The starting design is a nanobody modelled against a MafI family immunity protein from Sphingobacterium, with all three of its CDR loops resting on a mostly helical face. The structures and binding effects described here all come from computation, and none has been measured.

Target sequence: MDFEEVNRILFFTKKENIIINTLKSLLSNALLLGVKMECKLIVEEYIKYNEFGLAFEHIVYELGENDIRITNEFYFDLKKIADLMEINEDEYRPMLLKLIS

Starting nanobody: QVQLVESGGGLVQAGGSLRLSCAASGFIDISSVTGWYRQAPGKEREFVAAITRLLGITYYADSVKGRFTISRDNAKNTVYLQMNSLKPEDTAVYYCAVNTGPSIRVPESYDYWGQGTQVTVSS

The predicted pose of the binder on its target:
């Protein structure tokens, strides 16, 4: 494995760790806002399988499906990880803006 | 009950392009994932790409990244696989499938499967 390959692997691993930690923090905050324990279990399983997009999507789904009120700070935190994962804000903004109290 | 019908397969020269379609009938949960798998003769079924219904989040096998693009049209209950820069090793029967389980990369997590469409890439 050459130097360029090692650097690519290290960069990818660092990005994955940031995504994992931010998803766990977002999940913790979603639970405090009223998301149910079933969501926690499903999201944690997605993270375990490195299905970070599905983990994120499930949190968004549960917030919208259960009409969970969120704050501007929560929305900003959610957007930060969506941007890191290159998820288009247009897909979730209309639904989630309605939930800001 | 969901029924899936693939279309768009055929014979194409290496370097060419094909667009596969997966049309679904019946109820599809908004939290579902539609995936494409392929199976060449004598080989196991291989993950190709997947897209989530709610947010359109995409996943690709390393072997197809940069060449294949998955997309969806929720109004038509249809998922597309645009295949560019095709190679003889892409020759396979391509299946679409719908998953509501936690893992998109194993065929056992998919609840519904289409009948498949043949893609043949000649050198």
């Amino acid at each position: 494995m050459d130097f360029e390959e090692v650097n690519r692997i290290l960069f990818f691993t660092k990005k994955e760790n940031i995504i994992i930690n931010t998803l766990k923090s977002l999940l913790s905050n979603a639970l405090l806002l009223g998301v149910k324990m079933e969501c926690k279990l499903i999201v944690e399983e997605y993270i375990k399988y490195n299905e970070f997009g599905l983990a994120f999507e499930h949190i968004v789904y549960e917030l919208g499906e259960n009409d969970i009120r969120i704050t501007n700070e929560f929305y900003f935190d959610l957007k930060k990880i969506a941007d890191l994962m290159e998820i288009n804000e247009d897909e979730y903004r209309p639904m989630l803006l309605k939930l800001i109290s | 009950q969901v029924q899936l019908v693939e279309s768009g397969g055929g014979l194409v020269q290496a370097g060419g392009s094909l667009r596969l379609s997966c049309a679904a009938s019946g109820f599809i949960d908004i939290s579902s994932v539609t995936g494409w798998y392929r199976q060449a003769p004598g080989k196991e079924r291989e993950f190709v790409a997947a897209i989530t219904r709610l947010l359109g989040i995409t996943y690709y096998a390393d072997s197809v990244k940069g060449r294949f693009t998955i997309s969806r049209d929720n109004a038509k209950n249809t998922v597309y696989l645009q295949m560019n820069s095709l190679k003889p090793e892409d020759t396979a029967v391509y299946y679409c499938a719908v998953n509501t389980g936690p893992s998109i990369r194993v065929p056992e997590s998919y609840d519904y499967w289409g009948q498949g469409t043949q893609v043949t890439v000649s050198s």

Numbering runs sequentially along each chain and follows no antibody scheme. In CDR1, I30 lies against target Y61 and V33 against target L54. In CDR2, T52, L54 and L55 gather around target E57, while I57 meets target G53 and I87, and Y59 hydrogen bonds to the target backbone. In CDR3, P102 touches target E45, and I104 and R105 reach target E51. Framework R72 forms a salt bridge with target E91.

Round 1 makes the edits T52R and R105Y, replacing a hydrogen bond partner of target E57 and the salt bridge partner of target E51. The result is a large predicted loss, and no reliable pose emerges. Arginine may be too bulky at position 52, but the missing salt bridge could also be responsible.

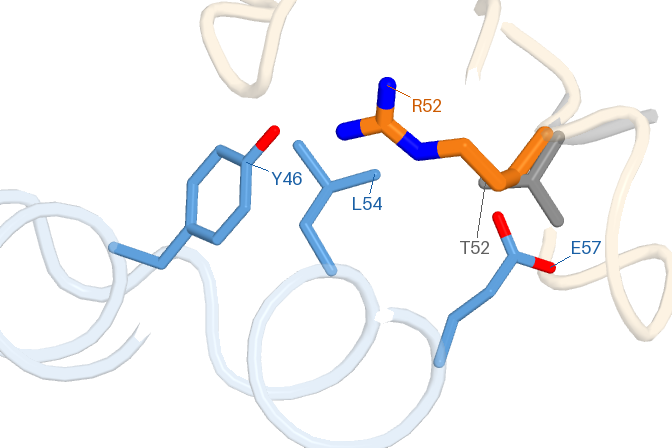
T52R is laid onto the earlier pose beside target Y46, L54 and E57, with the old side chain gray, the new one orange and target residues blue. The close-ups each come from a single predicted structure, whose polar contacts are dashed; the text follows the consensus of the predictions, so the two can differ.

Round 2 tries G101S in CDR3, where the glycine only grazes target Y46. Predicted binding is reduced. The nanobody can no longer be placed with confidence, perhaps because the loop relies on the backbone freedom of glycine.

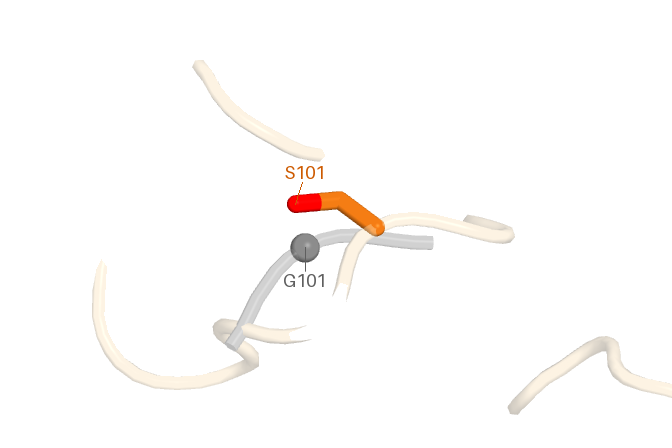
G101S is shown with no target residue near enough to draw.

Round 3 pairs I30R with S31L in CDR1, where I30 rests on target Y61 and S31 has no lasting contact. The pair is computed to be favorable and becomes the current lead. R30 still meets target Y61, while L31 packs against target E57, H58 and Y61. Leucine plausibly covers a surface that serine is too small and polar to use.

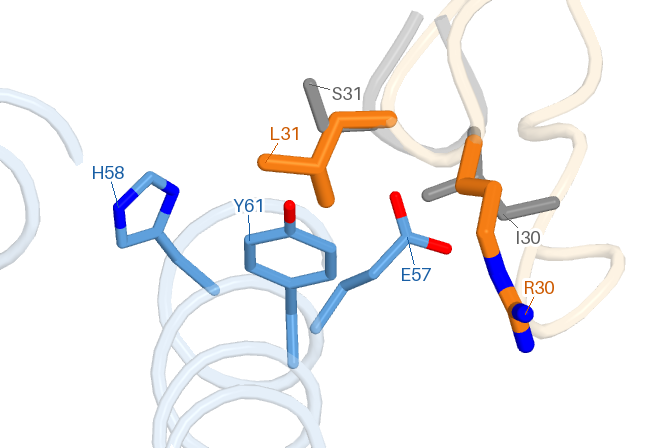
S31L and I30R appear with target E57, H58 and Y61.

Round 4 applies L31N to the leucine lying across target E57, H58 and Y61. This gives a predicted loss. N31 keeps only target Y61, although binder L54 gains a backbone hydrogen bond to target E57. Asparagine is close to leucine in size, which suggests that nonpolar character matters here.

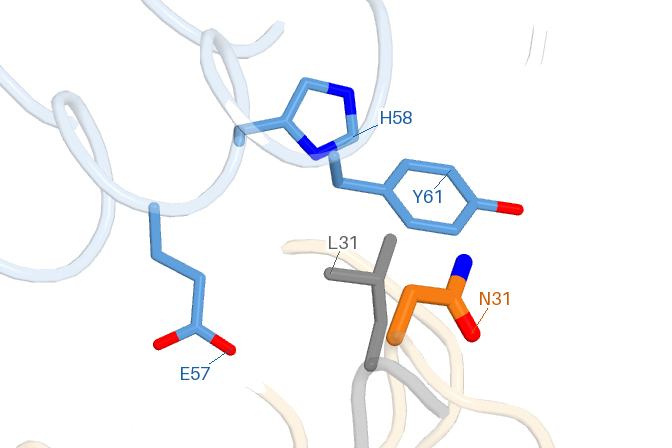
L31N is drawn beside target E57, H58 and Y61.

Round 5 edits the same leucine on the same patch, this time as L31V. Predicted binding is reduced. V31 touches target H58 and Y61 but not E57, probably because it is shorter. Contacts gained elsewhere by binder T52, L54 and P102 do not make up the difference.

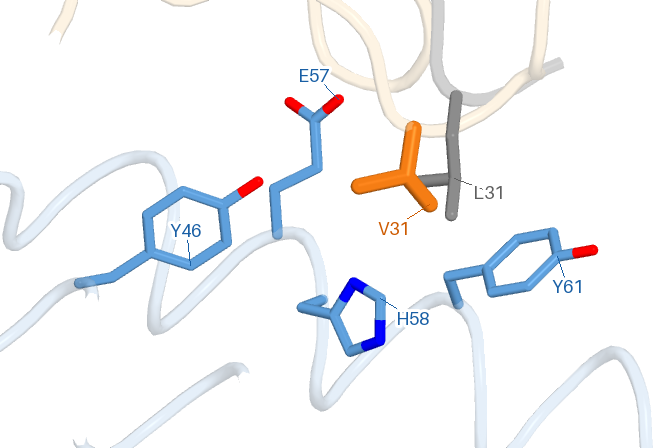
L31V is shown with target Y46, E57, H58 and Y61.

Round 6 combines T52N and Y59A, at residues that hydrogen bond to target E57 and the backbone of target L54, respectively. The combination is computed to be strongly unfavorable. It yields no dependable pose, and either the altered polar group or the missing aromatic ring could have unsettled CDR2.

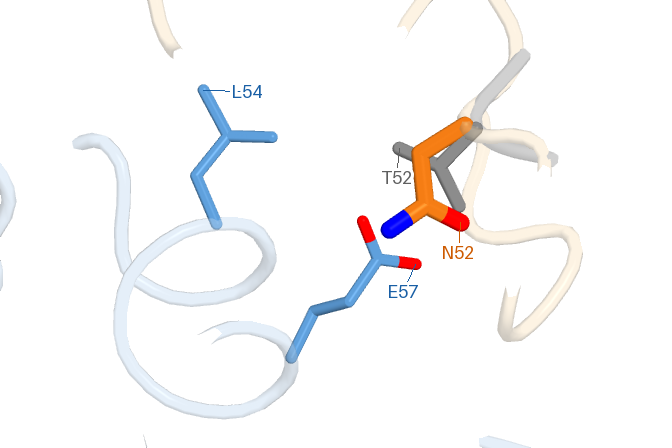
T52N is overlaid on the earlier pose near target L54 and E57.

Round 7 brings R30N and L54P. Both old residues touch target Y61, and binder L54 also touches target E57. Predicted binding is greatly reduced. Neither new residue holds a steady contact, the pose shifts, and binder R72 loses its salt bridge to target E91. Proline may distort CDR2, though its effect cannot be separated from that of R30N.

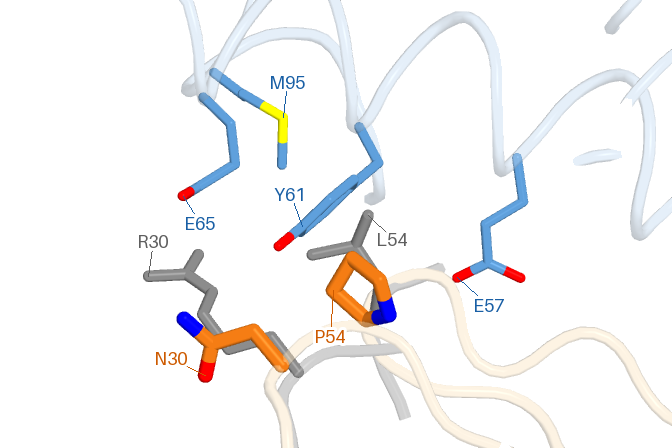
L54P and R30N appear with target E57, Y61, E65 and M95.

Round 8 tests Y59N with P102L. The tyrosine bonds to the backbone of target L54, and the proline now just brushes target Y46 and L54. A large predicted loss follows, with the pose left uncertain. Losing the tyrosine ring and loosening CDR3 are both plausible causes.

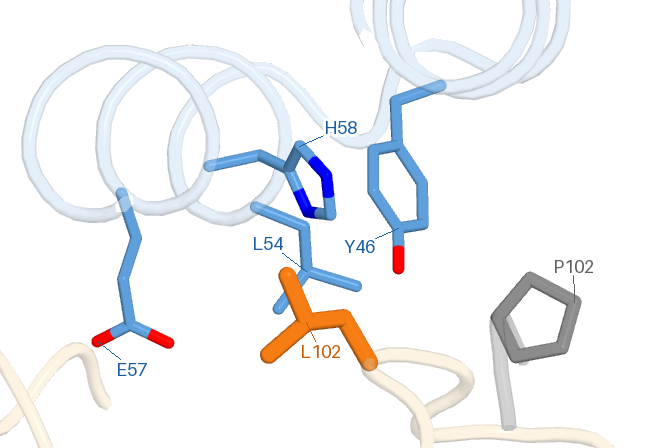
P102L is placed on the earlier pose among target Y46, L54, E57 and H58.

Round 9 joins Y59N to L54D, changing that same tyrosine and the binder leucine that covers target E57 and Y61. This is computed to be highly unfavorable, and the model finds no convincing placement. Aspartate would put a negative charge beside target E57, but Y59N may contribute too.

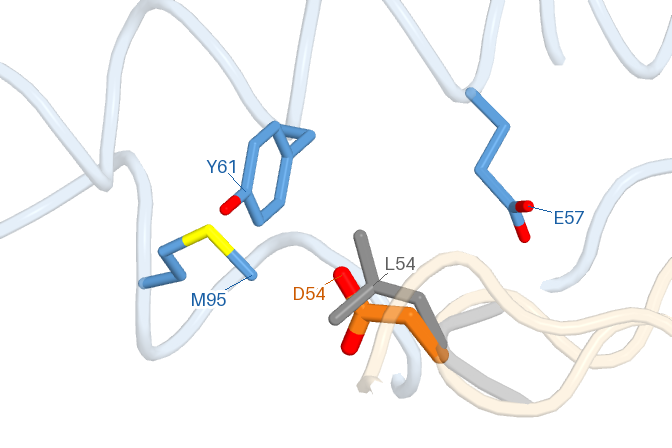
L54D is superimposed on the earlier pose with target E57, Y61 and M95.

Round 10 introduces R30P and I104V, where R30 leans on target Y61 and I104 on target E51. Predicted binding is improved, and both edits enter the current lead. P30 keeps the contact with target Y61, while V104 makes a backbone hydrogen bond to target E51 and packs against target L54. Proline may steady CDR1, or the smaller valine may let CDR3 sit closer.

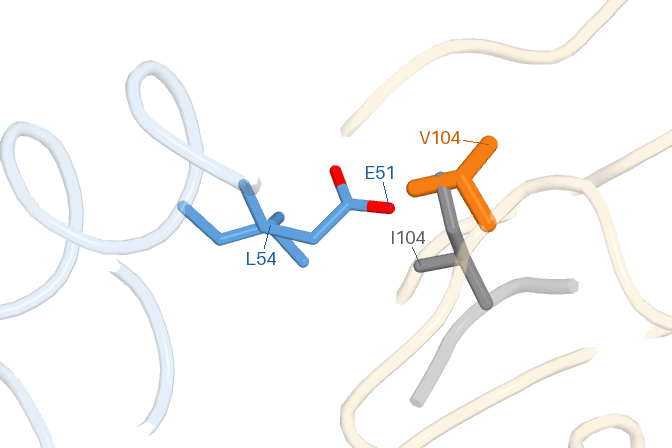
I104V is shown next to target E51 and L54.

Round 11 makes Y59F and S103K. In the current lead, Y59 only skims target E51, G53 and L54, and S103 skims target E51. Predicted binding is essentially unchanged, so neither edit is kept. F59 rests against target L54 and K103 against target Y49. The hydroxyl at position 59 seems dispensable in this setting, unless the edits offset each other.

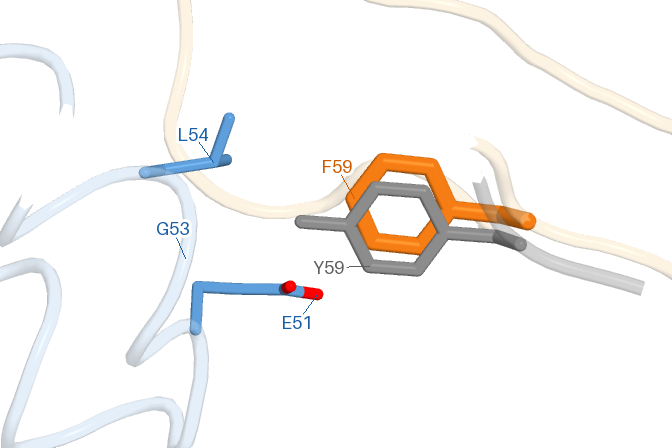
Y59F is drawn with target E51, G53 and L54.

Round 12 applies L54R alone to the binder leucine on target E57 and Y61. The predicted loss is large, and no trustworthy pose remains. Although arginine could in principle pair with the glutamate, this spot appears to call for compact nonpolar packing.

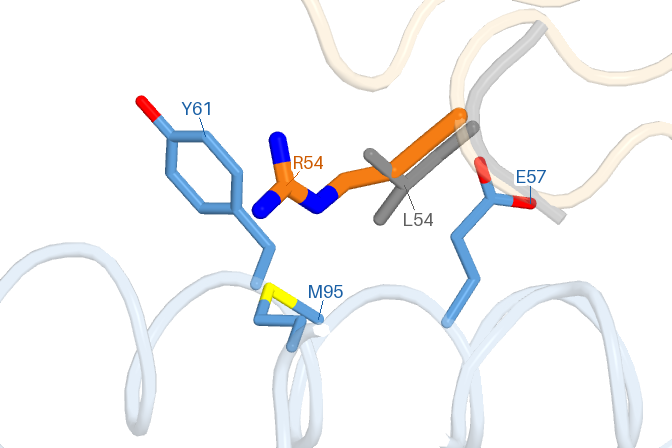
L54R is laid over the earlier pose beside target E57, Y61 and M95.

Round 13 tries L31F and L54I. Both leucines contact target E57 and Y61, and L31 also meets target H58. Together the edits are computed to be unfavorable. I54 retains its partners, whereas F31 keeps target H58 and Y61 but loses E57. That hints at a poorer fit for the rigid ring, without clearing the isoleucine.

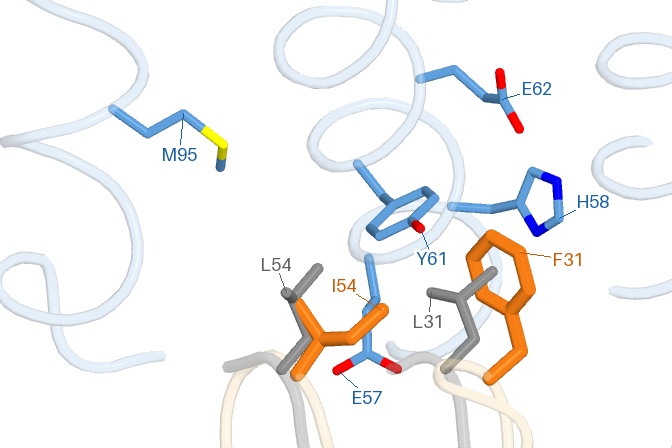
L54I and L31F appear with target E57, H58, Y61, E62 and M95.

Round 14 makes T52S, at the threonine that both hydrogen bonds to and packs against target E57. It brings a predicted gain and joins the current lead. S52 keeps the hydrogen bond. Binder V33 and I57 gain packing with target L54, and Y59 gains a hydrogen bond to target E51, while L55 gives up target V60. Removing a methyl group may let the neighboring residues settle closer.

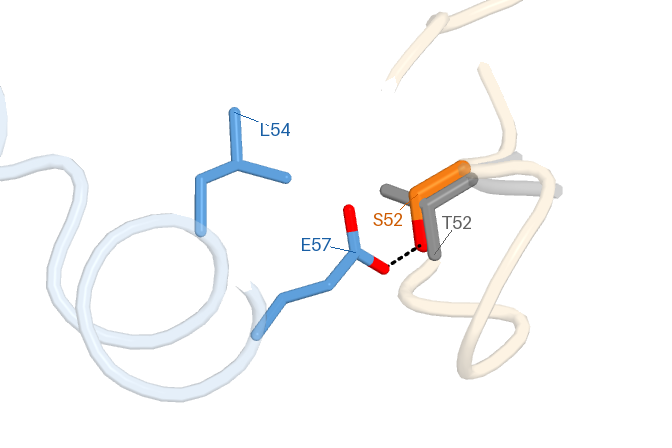
T52S is shown beside target L54 and E57.

Round 15 combines L31N with I57L. L31 spans target E57, H58 and Y61, and I57 lies on target G53, L54, E57 and I87. Predicted binding is reduced. L57 has the same partners, but N31 again holds only target Y61, and binder L55 and Y59 lose some packing. Given round 4, L31N could account for the result, leaving the effect of I57L unknown.

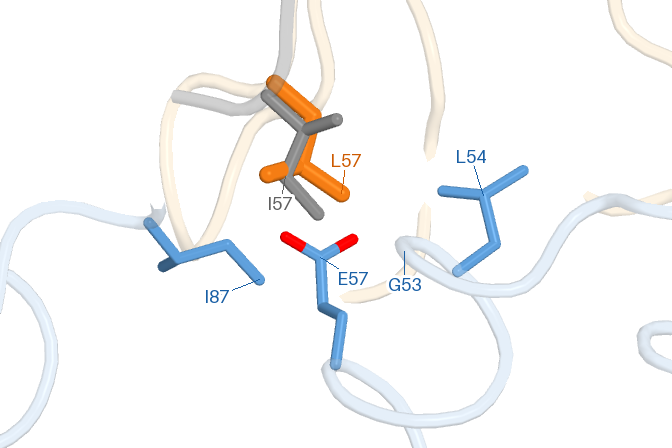
I57L is drawn among target G53, L54, E57 and I87.

Round 16 tests G101L at the glycine that lightly touches target Y46. The edit is computed to be unfavorable. L101 still only grazes that tyrosine, and binder L54 gains contact with target M95, so the contacts do not explain the loss. As with serine, the cost may lie in the shape of the loop.

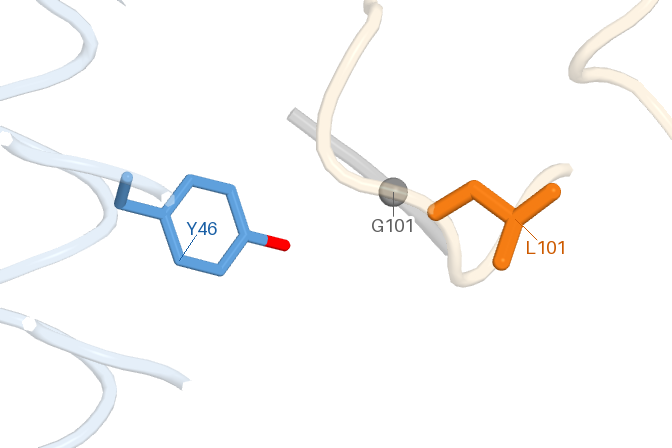
G101L is shown with target Y46.

The best design overall is the lead from round 14, which differs from the start by I30P, S31L, T52S and I104V. Its predicted binding is greatly improved over the start, and its interface is modelled with confidence.

Final nanobody: QVQLVESGGGLVQAGGSLRLSCAASGFIDPLSVTGWYRQAPGKEREFVAAISRLLGITYYADSVKGRFTISRDNAKNTVYLQMNSLKPEDTAVYYCAVNTGPSVRVPESYDYWGQGTQVTVSS

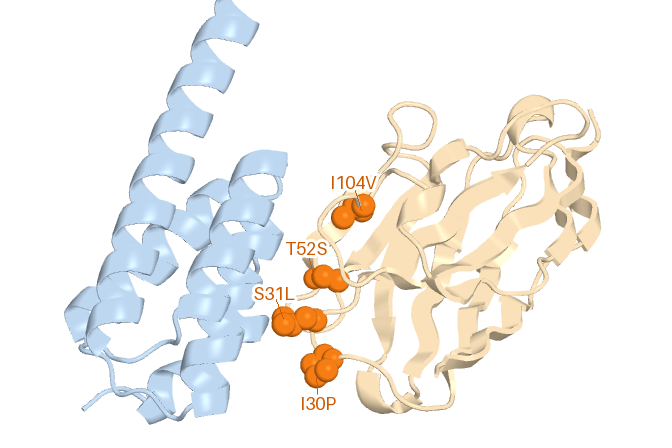
The whole final complex is shown with the target pale blue, the binder pale orange and side chains that differ from the start as orange spheres.

The predictions favor a binder that surrounds target E57 and Y61 with well-fitted aliphatic side chains. Leucine is preferred at binder position 31, where it alone among the residues tried reaches target E57 as well as H58 and Y61. They also favor leucine at binder position 54 and a small hydrogen-bonding serine at 52. Binder P30 and V104 are supported as a pair, and an aromatic ring appears useful at 59, although that position is never edited alone.

The rest of the modelled interface rests on binder V33, L55 and I57 for nonpolar packing, R72 for the salt bridge to target E91, and T100 and P102 for contact around target Y46. The predictions weigh against asparagine or valine at binder position 31 and against replacing G101. They also disfavor charge or proline at 54 and larger side chains at 52, though among these only L54R is tested alone. The site is acidic, but the predictions favor close fit beside target E57 over added positive charge.